# Side chains at the interface of a minibinder and an EF-hand protein

We begin with a minibinder of 68 residues and three helices, modelled against an EF-hand protein from Anaeramoeba flamelloides.

The target: MELQDNQKAEIKEAFDLFDKDGDGKVEGSSIGTILRSLGINPTLKEIEELEQEIETNEEGILTFQSFLTKVTSRYKEKDTFEDVEKAFRTFDPEDQGWVPTDELRELLTTIGEPLTKEEVDELIKEADPEETGKIVYKKLIPKMLEKIN

The starting design: SRRRRKIMRALRRLMRRLRRYARRGGLWAILLFIIYREAFLAQYGDELTEEELREIERSMARIFLRAQ

This is the structural model for those sequences.
């Protein structure tokens, strides 16, 4: 499973906050807290299993490489086509297969949202390139997933 | 109740996604952040108290602040 460079850097930063000695090692008991700082919320049972694995196999010491492996193999969440489609269908209650382009634009330009007008224009051009006034979200979702996953 | 537990599970899943998108950054991640947020509110907003909605909105705002 591949990680992008910015994802690896983020994981390294989170790990480094707990590596007080700078030697690339943290206590295995810290794994739950590091995971939560990354937005990963394992169950208490999952945390106990991870801590026990580190205690048994790594003498209670979590290295960055071991942490990276555990994050990649267990906690790299992927959005599925179905998940994103379900979210879009909330805006398409009649199941027409599309959302009006003006409706998406209005949503994205609501005061307080983080996108500039130019960024919204860029997204709309990608989502409705033929300017039909309709965002056929089943066609859009693979593009979104490629860039997010 | 069974319904409330369903809503709380949906909220936890939503918060995990929003944290991932906020950390990821970029136009598509922000779009997904907004889409999932609005879908949750459209689907469950009427079943939450005003106090619960305010707390959820504060939690979402904290996610963006941490990502900045």
């Amino acid at each position: 499973m591949e990680l992008q460079d910015n994802q690896k850097a983020e994981i390294k930063e989170a790990f480094d906050l707990f590596d007080k000695d700078g030697d690339g090692k943290v206590e295995g008991s810290s794994i739950g807290t590091i995971l939560r700082s990354l937005g990963i919320n394992p169950t208490l049972k999952e945390i106990e299993e991870l801590e026990q694995e580190i205690e048994t196999n790594e003498e209670g010491i979590l290295t960055f490489q071991s942490f990276l492996t555990k994050v990649t193999s267990r906690y790299k969440e992927k959005d599925t086509f179905e998940d994103v489609e379900k979210a879009f269908r909330t805006f398409d209650p009649e199941d027409q297969g599309w959302v009006p382009t003006d409706e998406l634009r209005e949503l994205l330009t609501t005061i307080g949202e983080p996108l500039t007008k130019e960024e919204v224009d860029e997204l709309i051009k990608e989502a409705d390139p033929e300017e039909t006034g309709k965002i056929v979200y089943k066609k859009l979702i693979p593009k979104m997933l490629e860039k997010i996953n | 109740s069974r319904r409330r537990r369903k809503i709380m599970r949906a909220l936890r899943r939503l918060m995990r996604r929003l944290r991932r998108y906020a950390r990821r950054g970029g136009l598509w991640a922000i779009l997904l952040f907004i889409i999932y947020r609005e879908a949750f509110l459209a689907q469950y907003g009427d079943e939450l108290t005003e106090e619960e909605l305010r707390e959820i909105e504060r939690s979402m705002a904290r996610i963006f602040l941490r990502a900045q």

The binder's second helix lay along a hydrophobic surface that included target Phe88, Phe91, Leu108, Leu123 and Met144. Its arginine-rich first helix faced the acidic target residues Glu77, Asp79 and Asp83, while its third touched target Pro114 through Phe64.

Nobody measured binding here; every structure and outcome came from a computational prediction. Each step made one or more mutations in the reference, meaning the best binder so far, and was judged against it.

## Ile34Val

With Ile34Val, predicted affinity held. In the second helix, isoleucine had packed against target Leu107, Leu108 and Glu113. Valine, a carbon shorter, gave up the glutamate but kept both leucines, so the hydrophobic part of the contact apparently sufficed. The starting design remained the reference.

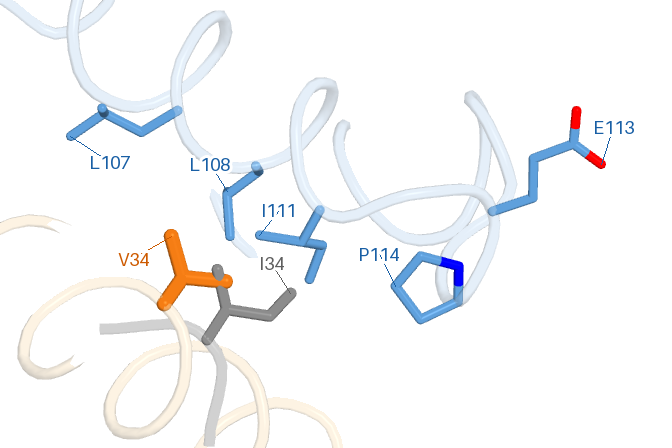
Ile34Val is shown near target Leu107, Leu108 and Glu113, with the old side chain gray, the new one orange and target residues blue. Each close-up shows one of several predicted models, with close polar atoms joined by dashes; the description keeps to bonds found in a majority of the models.

## Arg24His/Leu27Val

The Arg24His/Leu27Val variant looked, in the model, like neither a better nor a worse binder than the reference. At the end of the first helix, arginine had hydrogen-bonded to the backbone of target Lys147 and Ile148; histidine kept only the Lys147 bond. Valine, early in the second helix, stayed on target Glu119 and traded Glu122 and Leu123 for Leu115. Neither mutation was kept.

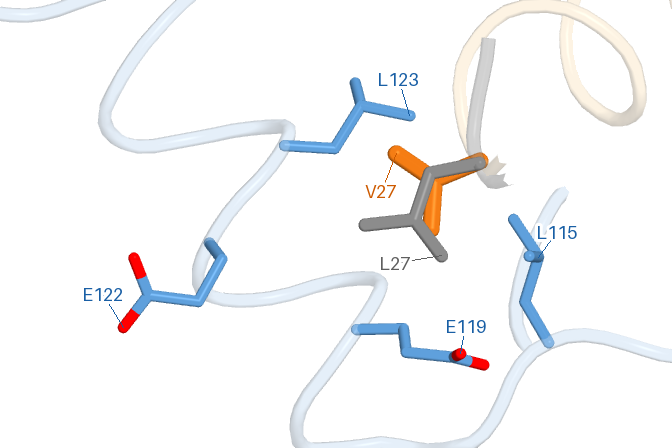
Leu27Val is shown with target Leu115, Glu119, Glu122 and Leu123.

## Ala42Lys

For the Ala42Lys variant, predicted affinity rose. Far along the second helix, alanine had only grazed target Thr90, whereas lysine packed against both Thr90 and Phe91. No salt bridge appeared, so the benefit may have come from lysine's long hydrocarbon stem. Nearby packing shifted too, with binder Ala39 reaching target Phe91 and binder Ile35 leaving it. This became the reference.

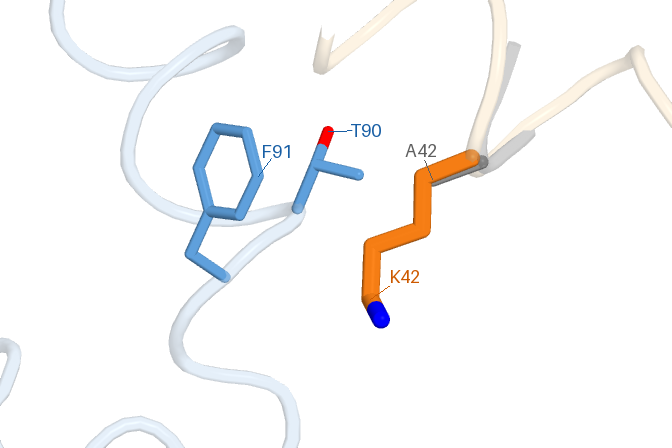
Ala42Lys is shown beside target Thr90 and Phe91.

## Ile30Arg/Tyr36Phe

As a result of Ile30Arg/Tyr36Phe, both in the second helix, computed affinity increased. Isoleucine had rested on target Pro114 and Leu115. Arginine kept Leu115, hydrogen-bonded to the Pro114 backbone and formed a salt bridge with Glu119, a natural fit where a hydrophobic patch meets an acidic rim.

Tyr36 had been hydrogen-bonding to target Asp79 and packing on it and Ala87. Without the hydroxyl, the ring lay against Asp83, Val84 and Ala87. The mutations came together, so neither could claim the gain alone. Both joined Lys42 in the reference.

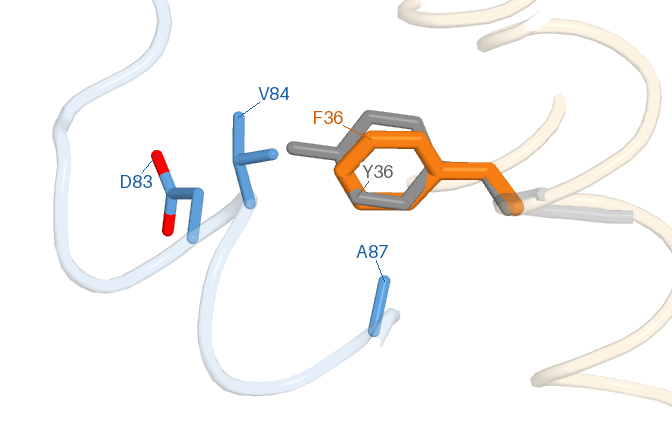
Tyr36Phe is shown with target Asp83, Val84 and Ala87, the old binder laid onto the new pose.

## Tyr21Leu/Phe36Leu

The Tyr21Leu/Phe36Leu variant was predicted to be a worse binder than the reference. Tyr21, in the first helix, had hydrogen-bonded to target Asp79 and packed on Asp79 and Ile148; leucine retained only Ile148. At position 36, leucine merely brushed target Asp79 and Ala87, losing the ring's broader packing. Either loss could have mattered, and the pair was dropped.

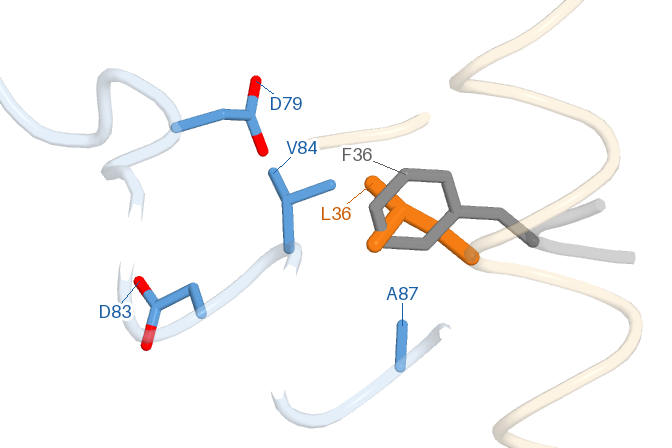
Phe36Leu is shown with target Asp79, Asp83, Val84 and Ala87.

## Arg16Gly/Arg23Lys

For Arg16Gly/Arg23Lys, modelled affinity stayed level. Arg16 had packed on target Glu10, hydrogen-bonded to the target's Ser37 backbone and paired with its Glu77; glycine made no lasting contact. Arg23 had lain against target Gln4 and Gln7, while lysine just skimmed target Glu46. These first-helix contacts seemed dispensable, perhaps because water competes well for exposed polar groups. The reference stood.

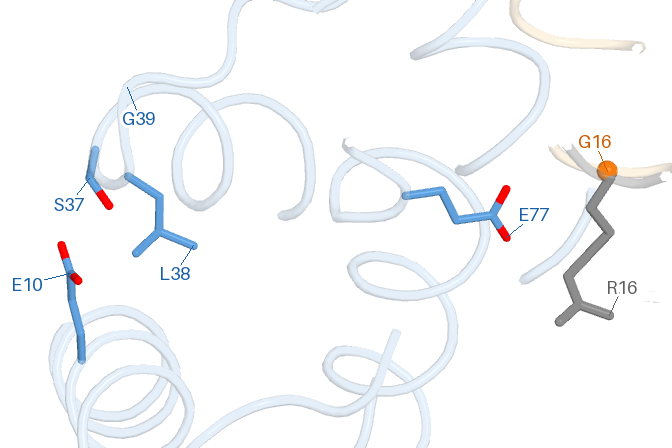
Arg16Gly is shown near target Glu10, Ser37 and Glu77.

## Arg19Lys

After Arg19Lys, expected affinity held. This first-helix arginine had formed a salt bridge with target Glu10. Lysine kept the charge but lost the bridge, making only glancing contact with target Gln4. That ion pair apparently contributed little, and the mutation was not adopted.

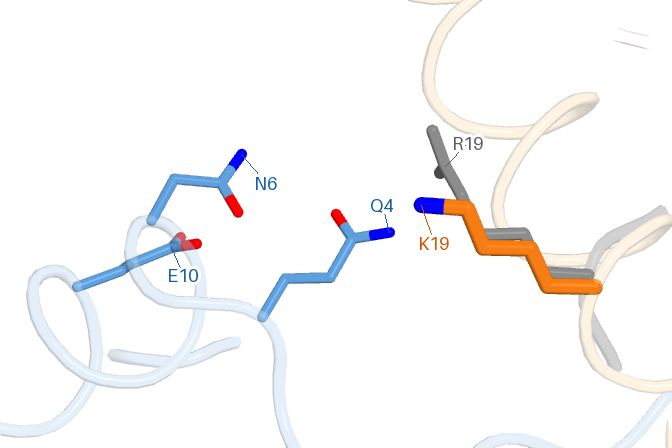
Arg19Lys is shown with target Gln4, Asn6 and Glu10.

## Leu32Trp/Arg37Lys

In the prediction, Leu32Trp/Arg37Lys looked like a far worse binder than the reference. Leu32, in the second helix, had packed on target Met144 and Ile148, and tryptophan added Asp79, Val84 and Leu145. Position 37 hardly met the target with either side chain.

More contact evidently did not mean a better fit. Binder Ile34 left target Leu107 and binder Ile35 left Ala87, so the bulky indole may have disturbed the helix's seating, though the lysine was not tested separately. Both were discarded.

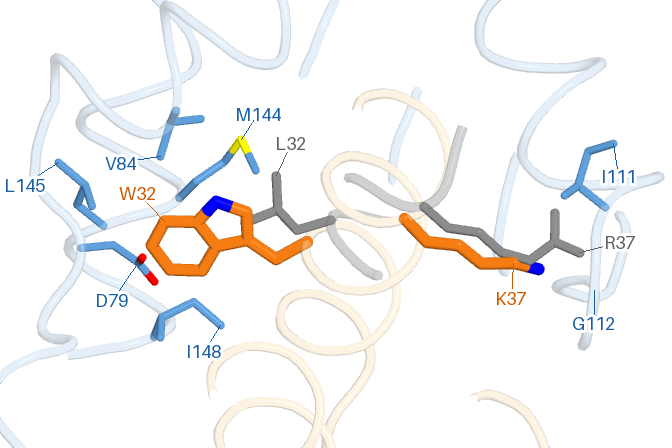
Leu32Trp/Arg37Lys is shown with target Val84, Ile111, Met144, Leu145 and Ile148.

## Arg30Gln/Ala39Thr

For the Arg30Gln/Ala39Thr variant, predicted affinity fell. Glutamine stayed on target Leu115 but lost the Glu119 salt bridge and the Pro114 hydrogen bond. Further along the second helix, alanine's packing on target Ala87 and Thr90 gave way to a threonine hydrogen bond with the Ala87 backbone. A branched, polar residue may have suited that close approach poorly, but the two effects could not be separated. Neither was retained.

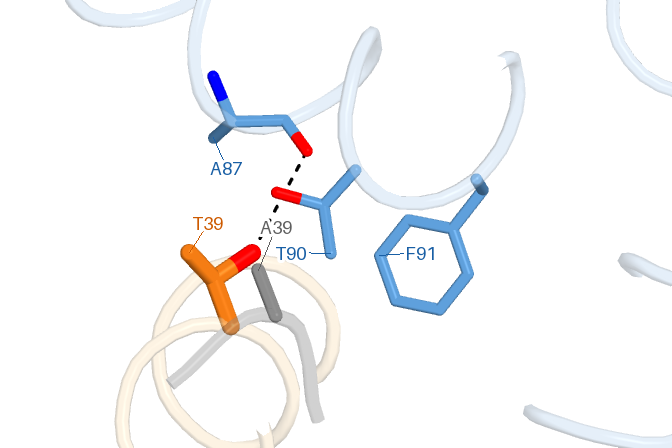
Ala39Thr is shown with target Ala87, Thr90 and Phe91.

## Leu27Glu/Leu32Lys

As a result of Leu27Glu/Leu32Lys, modelled affinity decreased. Leu27 had packed on target Glu119, Glu122 and Leu123. Glutamate kept Leu123 but put a negative charge beside both acids. Lys32 retained target Met144 and Ile148, adding a salt bridge to Asp79 and a hydrogen bond to the Ile148 backbone. The binder also shifted its pose. Repulsion, or the cost of shielding a charge from water, plausibly outweighed the new bonds, and the pair was set aside.

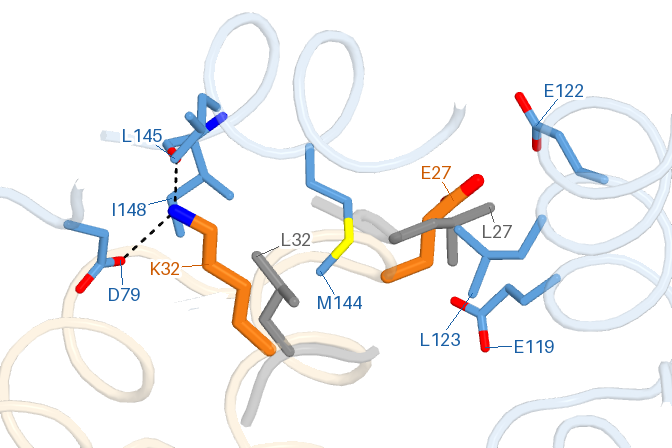
Leu27Glu/Leu32Lys is shown with target Asp79, Glu119, Glu122, Met144 and Ile148.

## Trp28Lys

The Trp28Lys variant looked like a worse binder by prediction. Near the start of the second helix, tryptophan had spread across target Leu123, Glu126, Lys143, Met144 and Lys147, hydrogen-bonding to Glu126. Lysine formed a salt bridge with that glutamate but packed only on Met144 and Lys147. An ion pair seemed a poor substitute for a broad aromatic face, and tryptophan stayed.

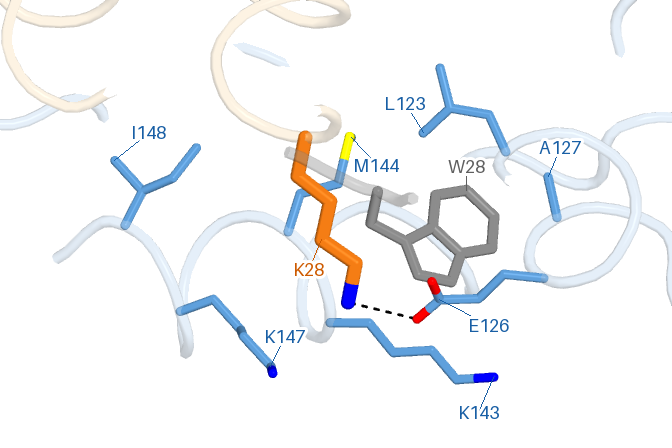
Trp28Lys is shown with target Leu123, Glu126, Lys143, Met144 and Lys147.

## Leu32Pro

For Leu32Pro, computed affinity stayed level. Proline touched target Met144 and Ile148, just as leucine had. Since proline lacks a backbone amide hydrogen and usually strains a helix, this tolerance deserves some caution. The hydrogen bond from binder Trp28 to target Glu126 also vanished without evident cost. The reference kept leucine.

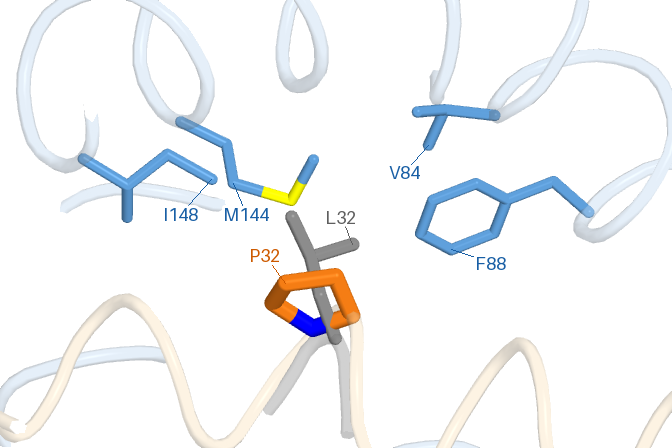
Leu32Pro is shown with target Val84, Phe88, Met144 and Ile148.

## Leu32Phe

With Leu32Phe, predicted affinity held. The ring kept target Met144 and Ile148 and reached Val84 and Leu145, while binder Leu31 and Ile35 lost their hold on target Leu108 and Ala87, respectively. The site seemed to accommodate a phenyl ring, with gains and losses perhaps cancelling. The reference was unchanged.

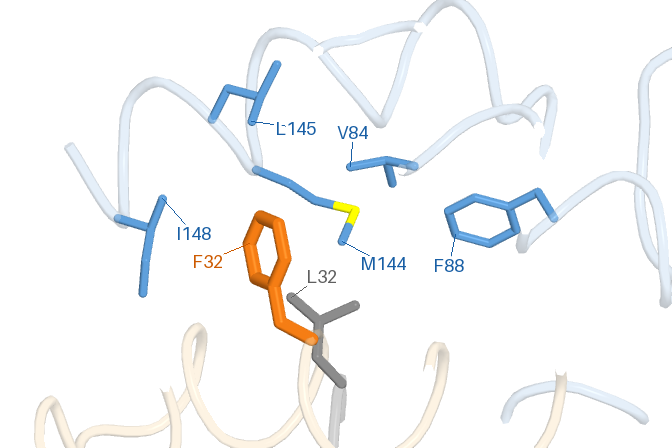
Leu32Phe is shown with target Val84, Met144, Leu145 and Ile148.

## Tyr21Met

The Tyr21Met variant was modelled as a worse binder than the reference. Like leucine earlier, methionine kept target Ile148 but lost both the hydrogen bond and the packing with Asp79. This time the mutation stood alone, suggesting that the site wanted tyrosine's combination of a ring and a polar tip. Tyrosine stayed.

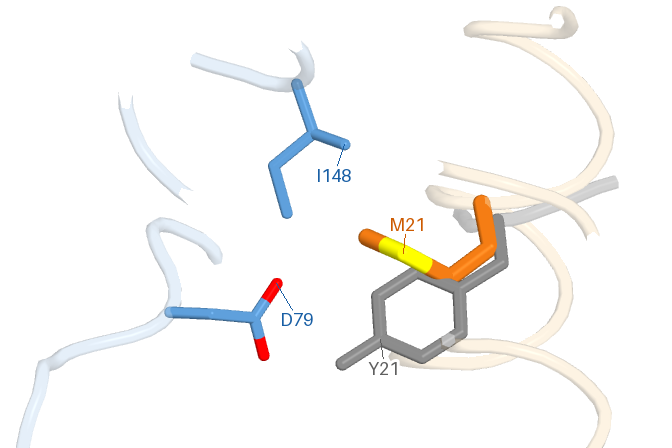
Tyr21Met is shown with target Asp79 and Ile148.

## Leu31Ile

For the Leu31Ile variant, expected affinity stayed level. In the second helix, leucine had packed on target Leu108 and Leu123. Its isomer kept Leu123 and exchanged Leu108 for Leu115 and Met144. Hydrophobic bulk seemed to matter more here than the position of the branch, and the reference did not move.

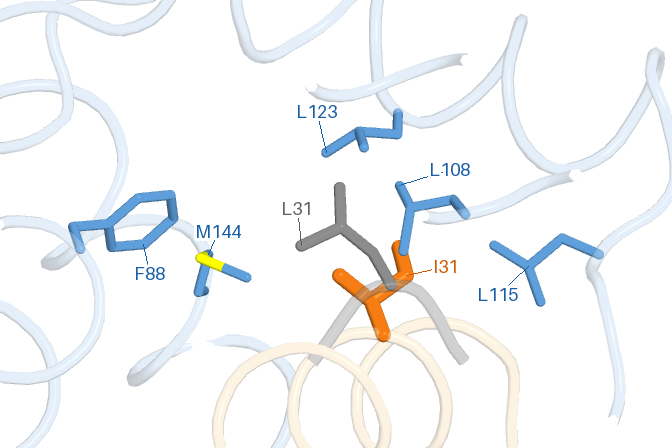
Leu31Ile is shown with target Leu108, Leu115, Leu123 and Met144.

## Leu27Tyr/Arg30Met

As a result of Leu27Tyr/Arg30Met, predicted affinity decreased. Tyrosine preserved leucine's packing and hydrogen-bonded to target Glu126, which lost its bond to binder Trp28. Methionine lay on target Pro114 and Leu115 but could make neither of arginine's polar interactions. The larger ring, the missing charge or both might have been responsible; the contacts did not settle it. Neither mutation went forward.

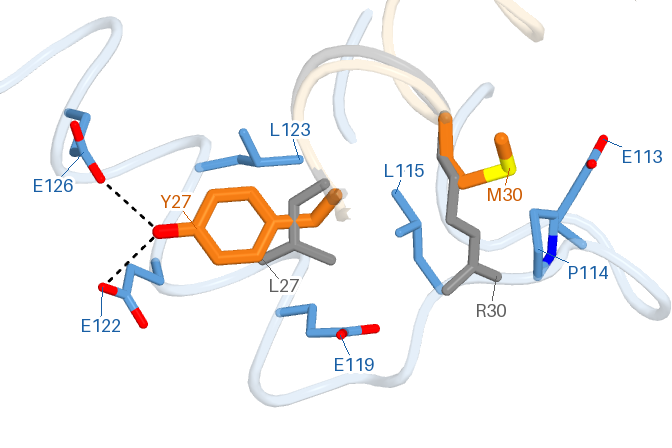
Leu27Tyr/Arg30Met is shown with target Pro114, Leu115, Glu119, Glu122 and Glu126.

## Arg30Lys

The Arg30Lys variant looked computationally like neither a better nor a worse binder. Lysine retained the packing on target Leu115 and the salt bridge with Glu119, losing the hydrogen bond to the Pro114 backbone. That bond therefore seemed optional. Arginine remained in the reference.

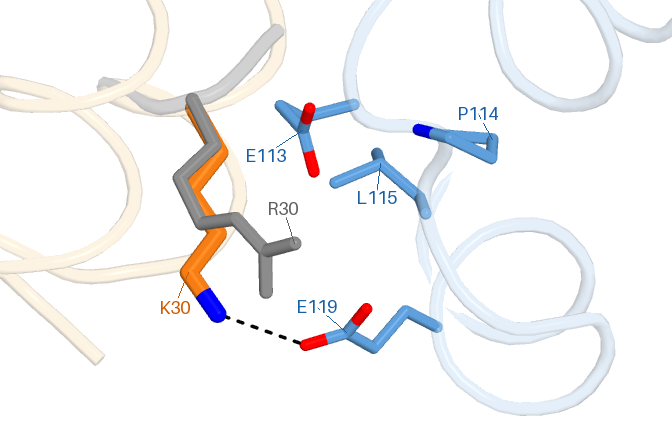
Arg30Lys is shown with target Pro114, Leu115 and Glu119.

## Ile35Val

For Ile35Val, modelled affinity stayed level. Midway along the second helix, isoleucine had packed on target Ala87, Phe88 and Phe91. Valine no longer reached Phe91 but held the others, which was apparently enough. As at position 34, trimming a carbon was tolerated but not adopted.

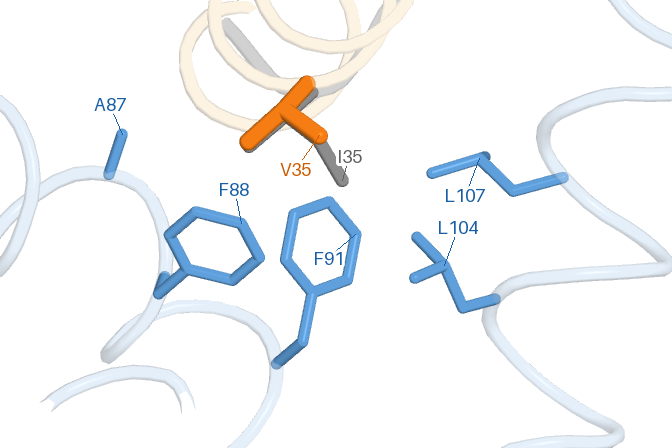
Ile35Val is shown with target Ala87, Phe88 and Phe91.

## Arg30Glu/Leu32Ala

After Arg30Glu/Leu32Ala, predicted affinity held. Glutamate kept target Leu115 but lost the Glu119 salt bridge and the Pro114 hydrogen bond, while alanine kept Ile148 and lost Met144. Binder Leu31 picked up target Met144, perhaps compensating. The contacts did not explain why reversing the charge cost so little, and the result cautions against blaming the earlier declines with glutamine and methionine on the lost salt bridge alone. The reference stood.

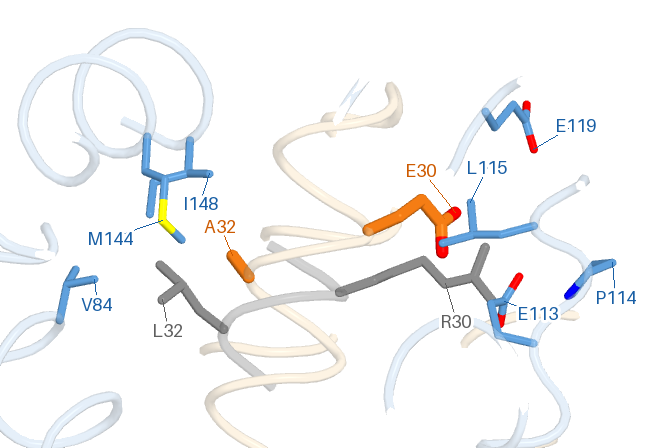
Arg30Glu/Leu32Ala is shown with target Pro114, Leu115, Glu119, Met144 and Ile148.

## What this target wants from a binder

The best design carried Ile30Arg/Tyr36Phe/Ala42Lys. It was predicted to bind far better than the starting design, with a confidently modelled interface.

Its sequence: SRRRRKIMRALRRLMRRLRRYARRGGLWARLLFIIFREAFLKQYGDELTEEELREIERSMARIFLRAQ

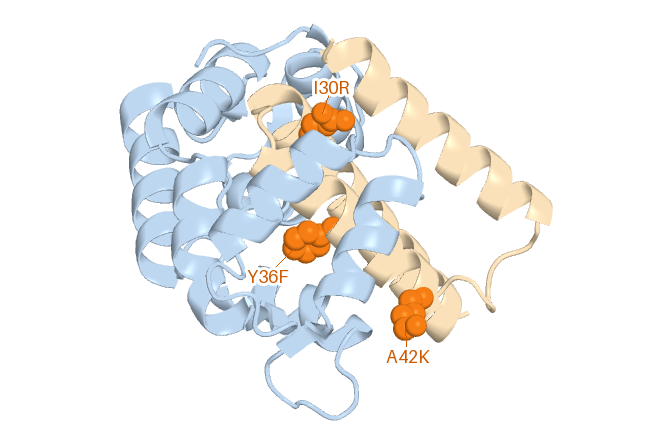
The whole final complex is shown with the target pale blue, the binder pale orange and the side chains that differ from the start as orange spheres.

The predictions favored a largely hydrophobic second helix, supported by aromatic residues. The clearest cases were binder Trp28, spread over target Leu123 and Met144, and binder Tyr21, linking target Asp79 and Ile148; each did better than the non-aromatic replacements tried. Binder positions 31, 34 and 35 suited branched aliphatic side chains, with some freedom of shape. Position 32 accepted nonpolar residues from alanine to phenylalanine, and position 27 was compatible with leucine or valine.

Around that core, the predictions favored lysine over alanine at binder position 42, where it reached target Thr90. Phe36 and Arg30 helped as a pair, although a positive charge at 30 did not appear essential. The polar contacts of binder Arg16, Arg19 and Arg23 seemed to matter little.

The predictions argued against replacing Trp28 with lysine or Tyr21 with an aliphatic residue. On weaker evidence, from paired mutations, they also discouraged tryptophan or lysine at 32, glutamate or tyrosine at 27, leucine at 36 and threonine at 39. Overall, they favored a well-seated hydrophobic face over extra bulk or new salt bridges bought at its expense.